Mutations in a minibinder against a CheW-like domain-containing protein

The target is a CheW-like domain-containing protein from Sphingomonadales, possibly a single domain of it.

Target sequence: MDKLYLIATIAGQGVAIRAALVDSVVEIGAVSPVPLAAPHIAGLAALRSRLLTIICSEHALGITPSGKASSRAVIVEVDGHYYGLVVGTIDDARIIEADPVPIRARLEHGWARVALGTIEFEGESLILIDPHRLIAGPEEMAA

Starting binder sequence: PSEEHRRLIEALGRVAARRNAALIVFDDGTIGVYVYSPRHGRVMEVARATPDKRAVVHVRDLDPMYYAAADELIEVLRRHGVEVEVR

All structures and outcomes here come from computational predictions of the binding interface, not from measurements.

The first design mutates the binder with p.Tyr34Trp + p.Val43Lys and is predicted to weaken binding. In the starting binder, Tyr34 on strand 2 rests against target Val34 and Leu44, while Val43 on strand 3 meets target Ser32, Leu44 and Leu51. The mutant has no reliable placement. A larger ring or a charge may fit this mostly hydrophobic patch poorly, but the two effects cannot be separated.

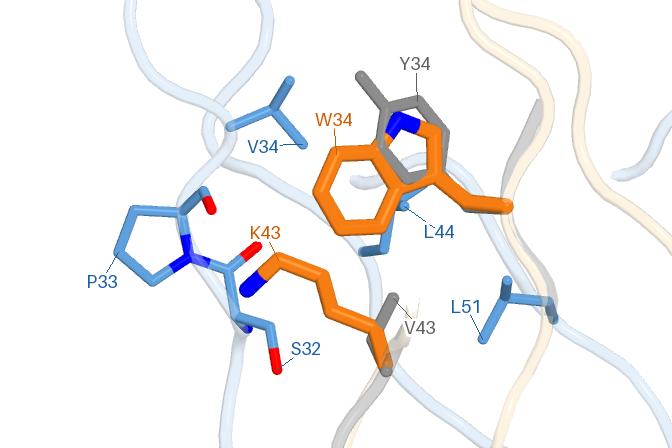
Mutations p.Tyr34Trp + p.Val43Lys laid onto the earlier pose, with old side chains gray, new ones orange and target residues, including Val34, Leu44 and Leu51, blue. Throughout, dashed lines are the polar contacts of just the one model drawn; the discussion ignores those that don't recur across predictions.

Also made from the starting binder, p.Ala21Gly is predicted to strengthen binding greatly. This loop position hardly reaches the target: alanine grazes target His81, and glycine grazes target Leu51 and His81. Its neighbor, binder Asn20, gains packing against target Arg50 and a backbone-to-backbone hydrogen bond with target Leu51. Glycine may allow a loop shape that alanine disfavors, apparently outweighing the contacts lost between binder Ala22 and target Leu44 and between binder Tyr34 and target Val34. This becomes the best design so far.

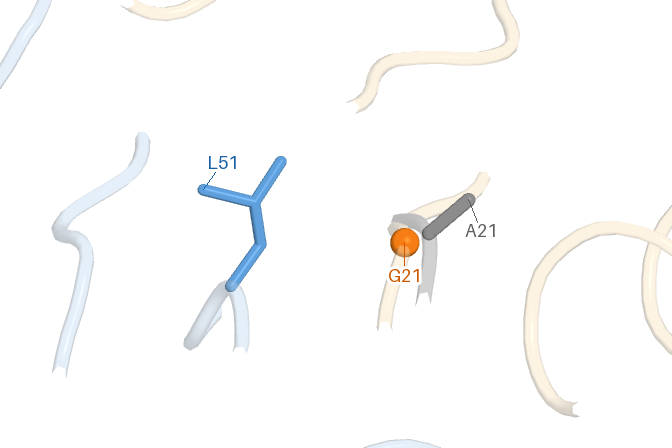
Mutation p.Ala21Gly beside target Leu51.

With p.Tyr36His, predicted binding is essentially unchanged. Binder Tyr36, on strand 2, lies against target Ala46, Ser49 and Leu51, and histidine retains the Ala46 and Leu51 contacts. A smaller aromatic ring seems able to do much the same job. Tyrosine stays.

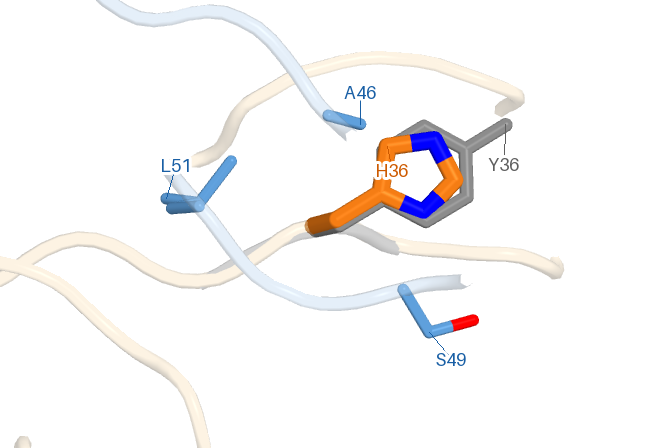
Mutation p.Tyr36His with target Ala46, Ser49 and Leu51.

The mutation p.Ile24Asn is expected to hurt badly. Binder Ile24 reaches from strand 1 to target Val34, Ile41 and Leu44, whereas the asparagine design cannot be placed with confidence. A polar amide would give up water there without good hydrogen-bond partners in return, which probably explains the loss.

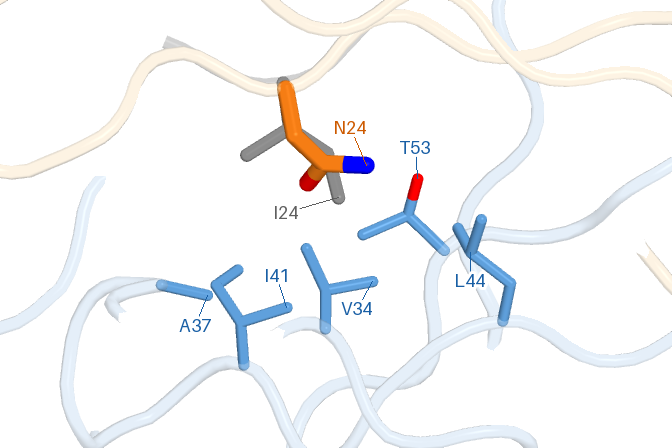
Mutation p.Ile24Asn among target Val34, Ile41 and Leu44.

In helix 1, p.Ala16Leu is predicted to diminish binding sharply. Binder Ala16 only brushes target His81, yet leucine leaves no dependable model of the complex. So slight a contact does not explain the result, though there may be too little room for a larger side chain.

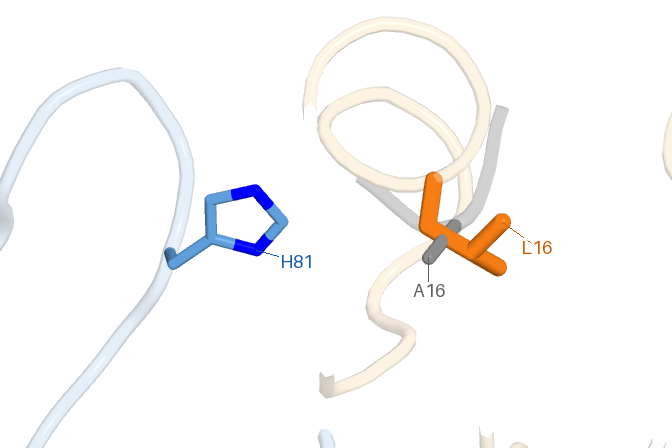
Mutation p.Ala16Leu near target His81.

The pair p.Ile24Tyr + p.Tyr36Ile is predicted to weaken binding severely. Before, binder Ile24 fits against target Val34, Ile41 and Leu44, and binder Tyr36 covers target Ala46, Ser49 and Leu51. Afterward, the binder's position is uncertain. Tyrosine may be too bulky or polar at position 24, and isoleucine may be a poor substitute for a flat ring at position 36. Either could be responsible.

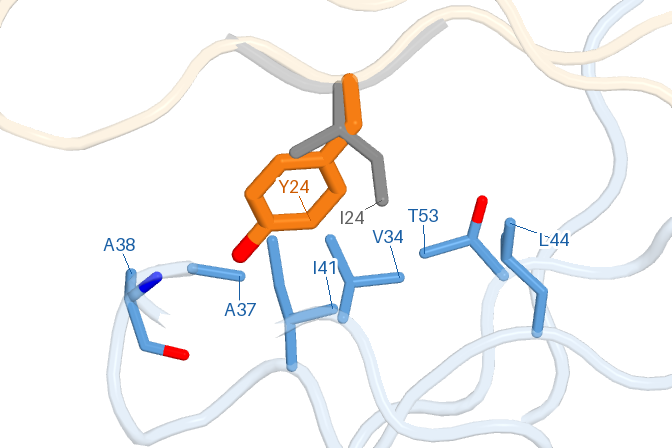
Mutation p.Ile24Tyr laid onto the earlier pose, with target Val34, Ile41 and Leu44.

Combining p.Ala16Gly + p.Tyr36Gln is expected to hurt. The binder adopts a different pose, in which its residue 16 loses its light touch on target His81 and its residue 36 exchanges target Ala46, Ser49 and Leu51 for target Leu36 and Ala37. Glycine could loosen the helix, or losing the ring could remove an anchor. The best design so far still carries only p.Ala21Gly.

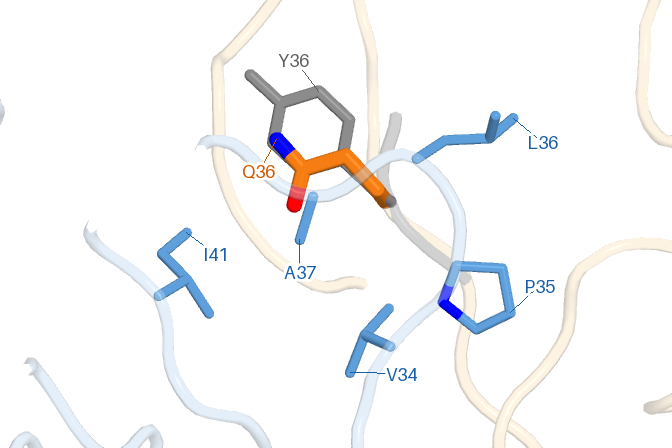
Mutation p.Tyr36Gln near target Leu36 and Ala37, with the old binder laid onto the new pose.

On strand 1, p.Phe26Leu is predicted to boost binding. Binder Phe26 contacts target Val34, Leu36 and Ala37. Leucine gives up Val34 but keeps the others, and neighboring binder Asp27 gains a backbone-to-backbone hydrogen bond with target Leu36. The smaller side chain plausibly lets the two main chains draw closer. The mutation is carried forward with p.Ala21Gly.

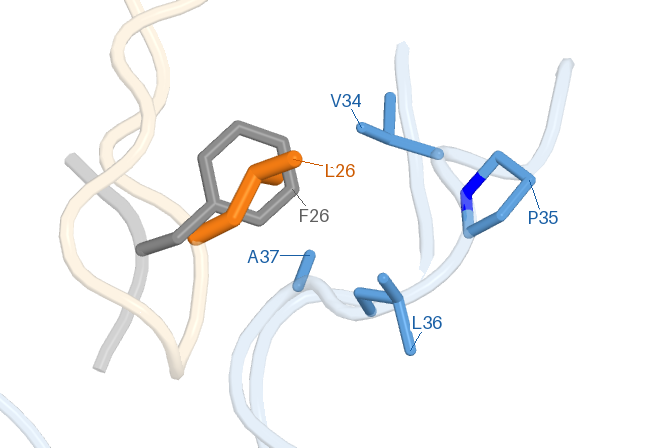
Mutation p.Phe26Leu with target Val34, Pro35, Leu36 and Ala37.

The design with p.Val35Met is expected to bind about as well as the best design so far. Valine and methionine alike only skim target Leu51 from this strand 2 position, so the longer side chain appears to add nothing. It is not adopted.

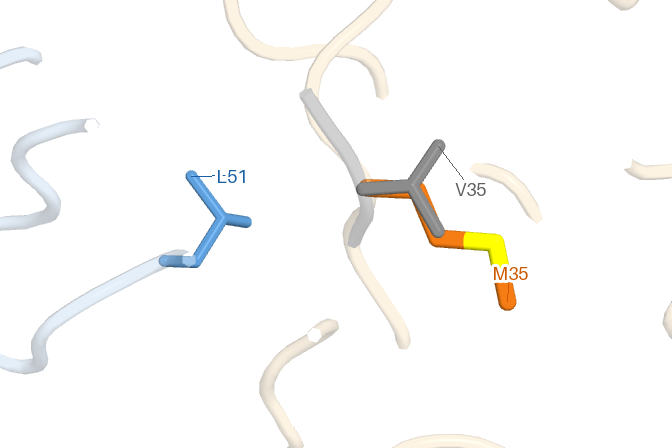
Mutation p.Val35Met beside target Leu51.

Together, p.Asn20Val + p.Tyr34Phe are predicted to diminish binding greatly. Binder Asn20 hydrogen-bonds to target Arg50, packs against it, and pairs its backbone with that of target Leu51. In the mutant's altered pose, Val20 merely grazes target Pro35, while binder Phe34 keeps tyrosine's contact with target Leu44 and adds Leu51. Losing the asparagine looks the likelier cause, although this design does not isolate it.

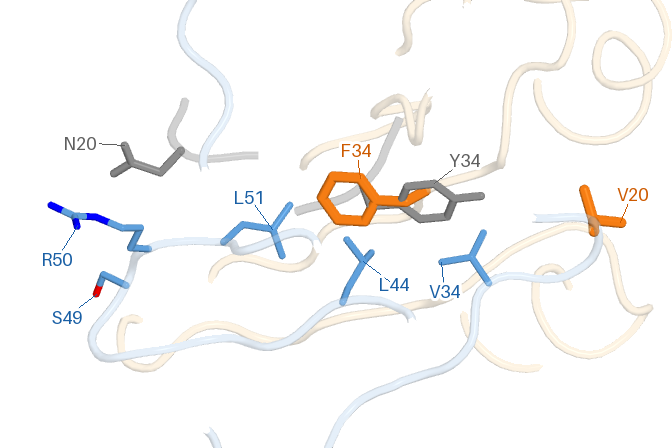
Mutations p.Asn20Val + p.Tyr34Phe with target Leu44, Arg50 and Leu51.

Next, p.Ala22Arg + p.Tyr36Glu is expected to hurt a great deal. Binder Ala22, on strand 1, sits against target Leu51, which binder Tyr36 also covers along with target Ala46 and Ser49. No convincing bound arrangement emerges for the mutant. Both mutations bring charge to a largely nonpolar surface, and arginine needs far more room than alanine, so either or both may be at fault.

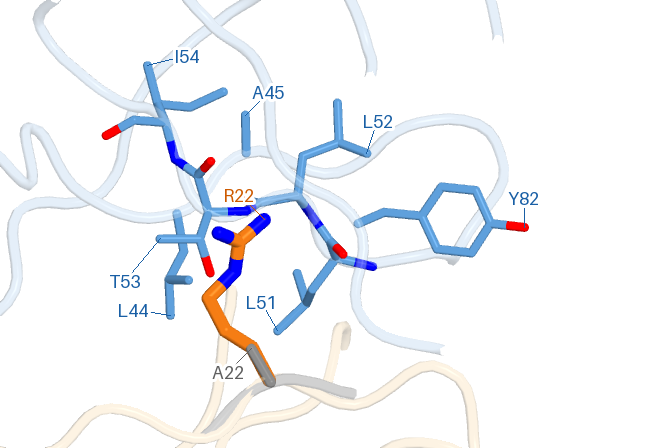
Mutation p.Ala22Arg laid onto the earlier pose, with target Leu44, Leu51 and Thr53.

The loop mutations p.Asn20Gly + p.Asp27Glu are predicted to weaken binding sharply. The binder shifts, and its residue 20 loses the hydrogen bonds to target Arg50 and Leu51, ending up in faint contact with target Pro35. Binder residue 27 trades its backbone bond with target Leu36 for one with target Arg48, against which it also packs. The missing asparagine may be what lets the pose drift, but the pair leaves this open.

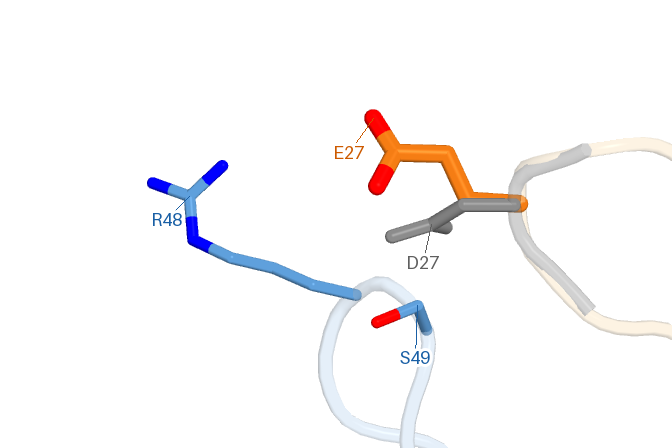
Mutation p.Asp27Glu near target Arg48 and Ser49, with the old binder laid onto the new pose.

The combination p.Ile24Leu + p.Asp27Glu is expected to help. Binder Leu24 keeps isoleucine's contacts with target Val34 and Leu44, though not Ile41. Binder Glu27 preserves the backbone bond to target Leu36 and adds packing on target Ala37 and Ala38, and binder Asp28 now leans on target Leu36. A closer fit of this loop may account for the gain, but neither mutation can be credited alone. Both join the best design so far. That glutamate is accepted here points to p.Asn20Gly as the main problem in the previous design.

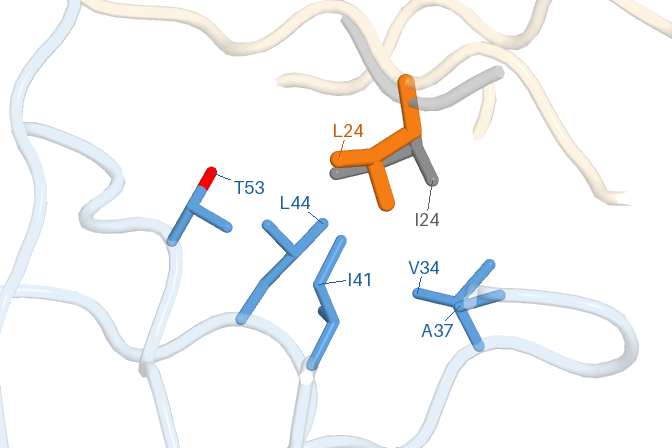
Mutation p.Ile24Leu among target Val34, Ile41 and Leu44.

Introducing p.Leu24Phe + p.Tyr36Arg is predicted to diminish binding severely. Binder Leu24 otherwise nestles against target Val34 and Leu44, and binder Tyr36 against target Ala46, Ser49 and Leu51, but this mutant yields no trustworthy pose. A ring may overcrowd position 24. However, both designs with a ring there also remove binder Tyr36, so bulk is not established as the cause.

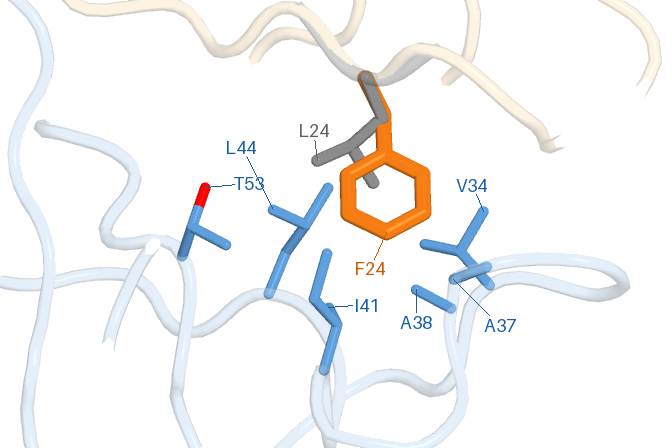
Mutation p.Leu24Phe laid onto the earlier pose, with target Val34, Ile41 and Leu44.

In the loop after strand 1, p.Asp28Met makes no appreciable difference to predicted binding. Aspartate touches target Leu36, whereas methionine finds no lasting partner. Binder Glu27 also loses its packing on target Ala37 and Ala38, while binder Tyr34 regains target Val34. These changes may offset each other, or the loop's packing may matter little. Aspartate is retained.

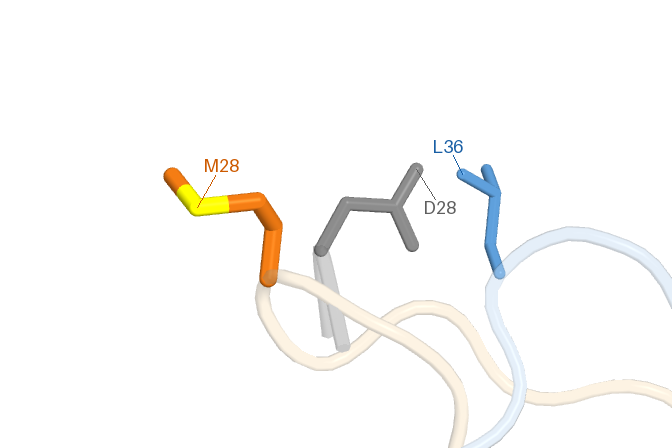
Mutation p.Asp28Met beside target Leu36.

On its own, p.Asn20Phe is expected to hurt badly. The hydrogen bonds from binder Asn20 to target Arg50 and Leu51 disappear, and the phenylalanine lies against target Pro35 and Leu36 in a different pose. As a single mutation, it directly supports a role for the asparagine, whose polar contacts the new hydrophobic packing does not seem to replace.

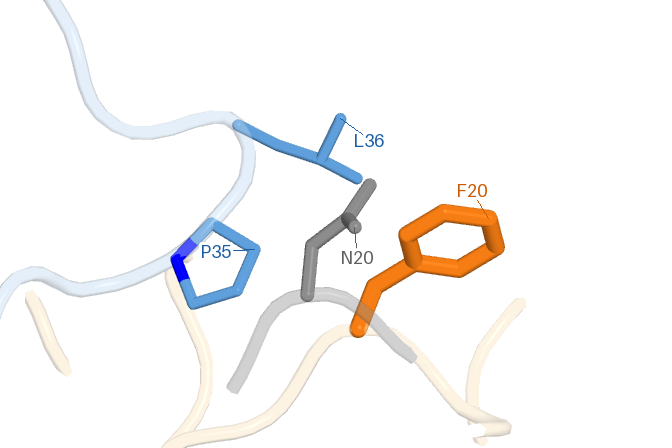
Mutation p.Asn20Phe near target Pro35 and Leu36, with the old binder laid onto the new pose.

At the same position, p.Asn20Tyr is predicted to weaken binding greatly. The pose changes again, taking binder residue 20 from target Arg50 and Leu51 to target Pro35 and Leu36. Tyrosine can form hydrogen bonds, but a hydroxyl at the end of a large ring apparently cannot stand in for a compact amide.

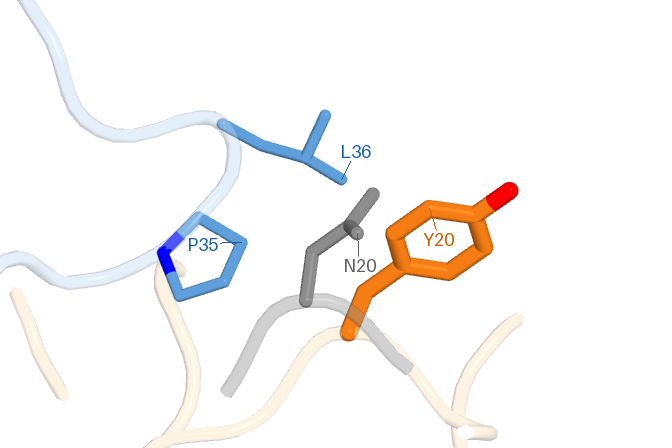
Mutation p.Asn20Tyr near target Pro35 and Leu36, with the old binder laid onto the new pose.

The best design overall carries p.Ala21Gly + p.Ile24Leu + p.Phe26Leu + p.Asp27Glu. It is predicted to bind far better than the starting binder, and its interface is modelled with confidence.

Final binder sequence: PSEEHRRLIEALGRVAARRNGALLVLEDGTIGVYVYSPRHGRVMEVARATPDKRAVVHVRDLDPMYYAAADELIEVLRRHGVEVEVR

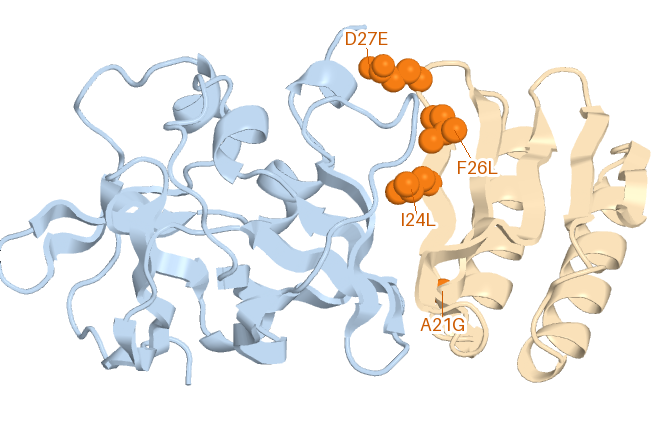
The whole final complex, with the target pale blue, the binder pale orange and the side chains that differ from the start as orange spheres.

Against this target, the predictions favor a hydrophobic sheet face flanked by loops that hydrogen-bond to the target's backbone. In one loop, they favor Asn20 on the binder to engage target Arg50 and Leu51, with glycine next to it at position 21. In the other, binder residue 27 bonds to the backbone of target Leu36, a contact that appears once leucine replaces phenylalanine at binder position 26. Between them, binder position 24 suits a medium-sized aliphatic side chain against target Val34 and Leu44, with Leu24 and Glu27 favored as a pair. Binder position 36 does about equally well with tyrosine or histidine over target Ala46 and Leu51, and binder Ala22, Tyr34 and Val43 complete the cover of target Leu44 and Leu51. Binder positions 35 and 28 accept methionine without benefit.

On the binder, the predictions argue most directly against replacing Asn20, putting a polar amide at position 24 or enlarging Ala16 to leucine. With less certainty, because the evidence comes from paired mutations, they also disfavor rings at position 24, tryptophan at 34, glycine at 16, nonaromatic residues at 36 and long charged side chains at 22 or 43.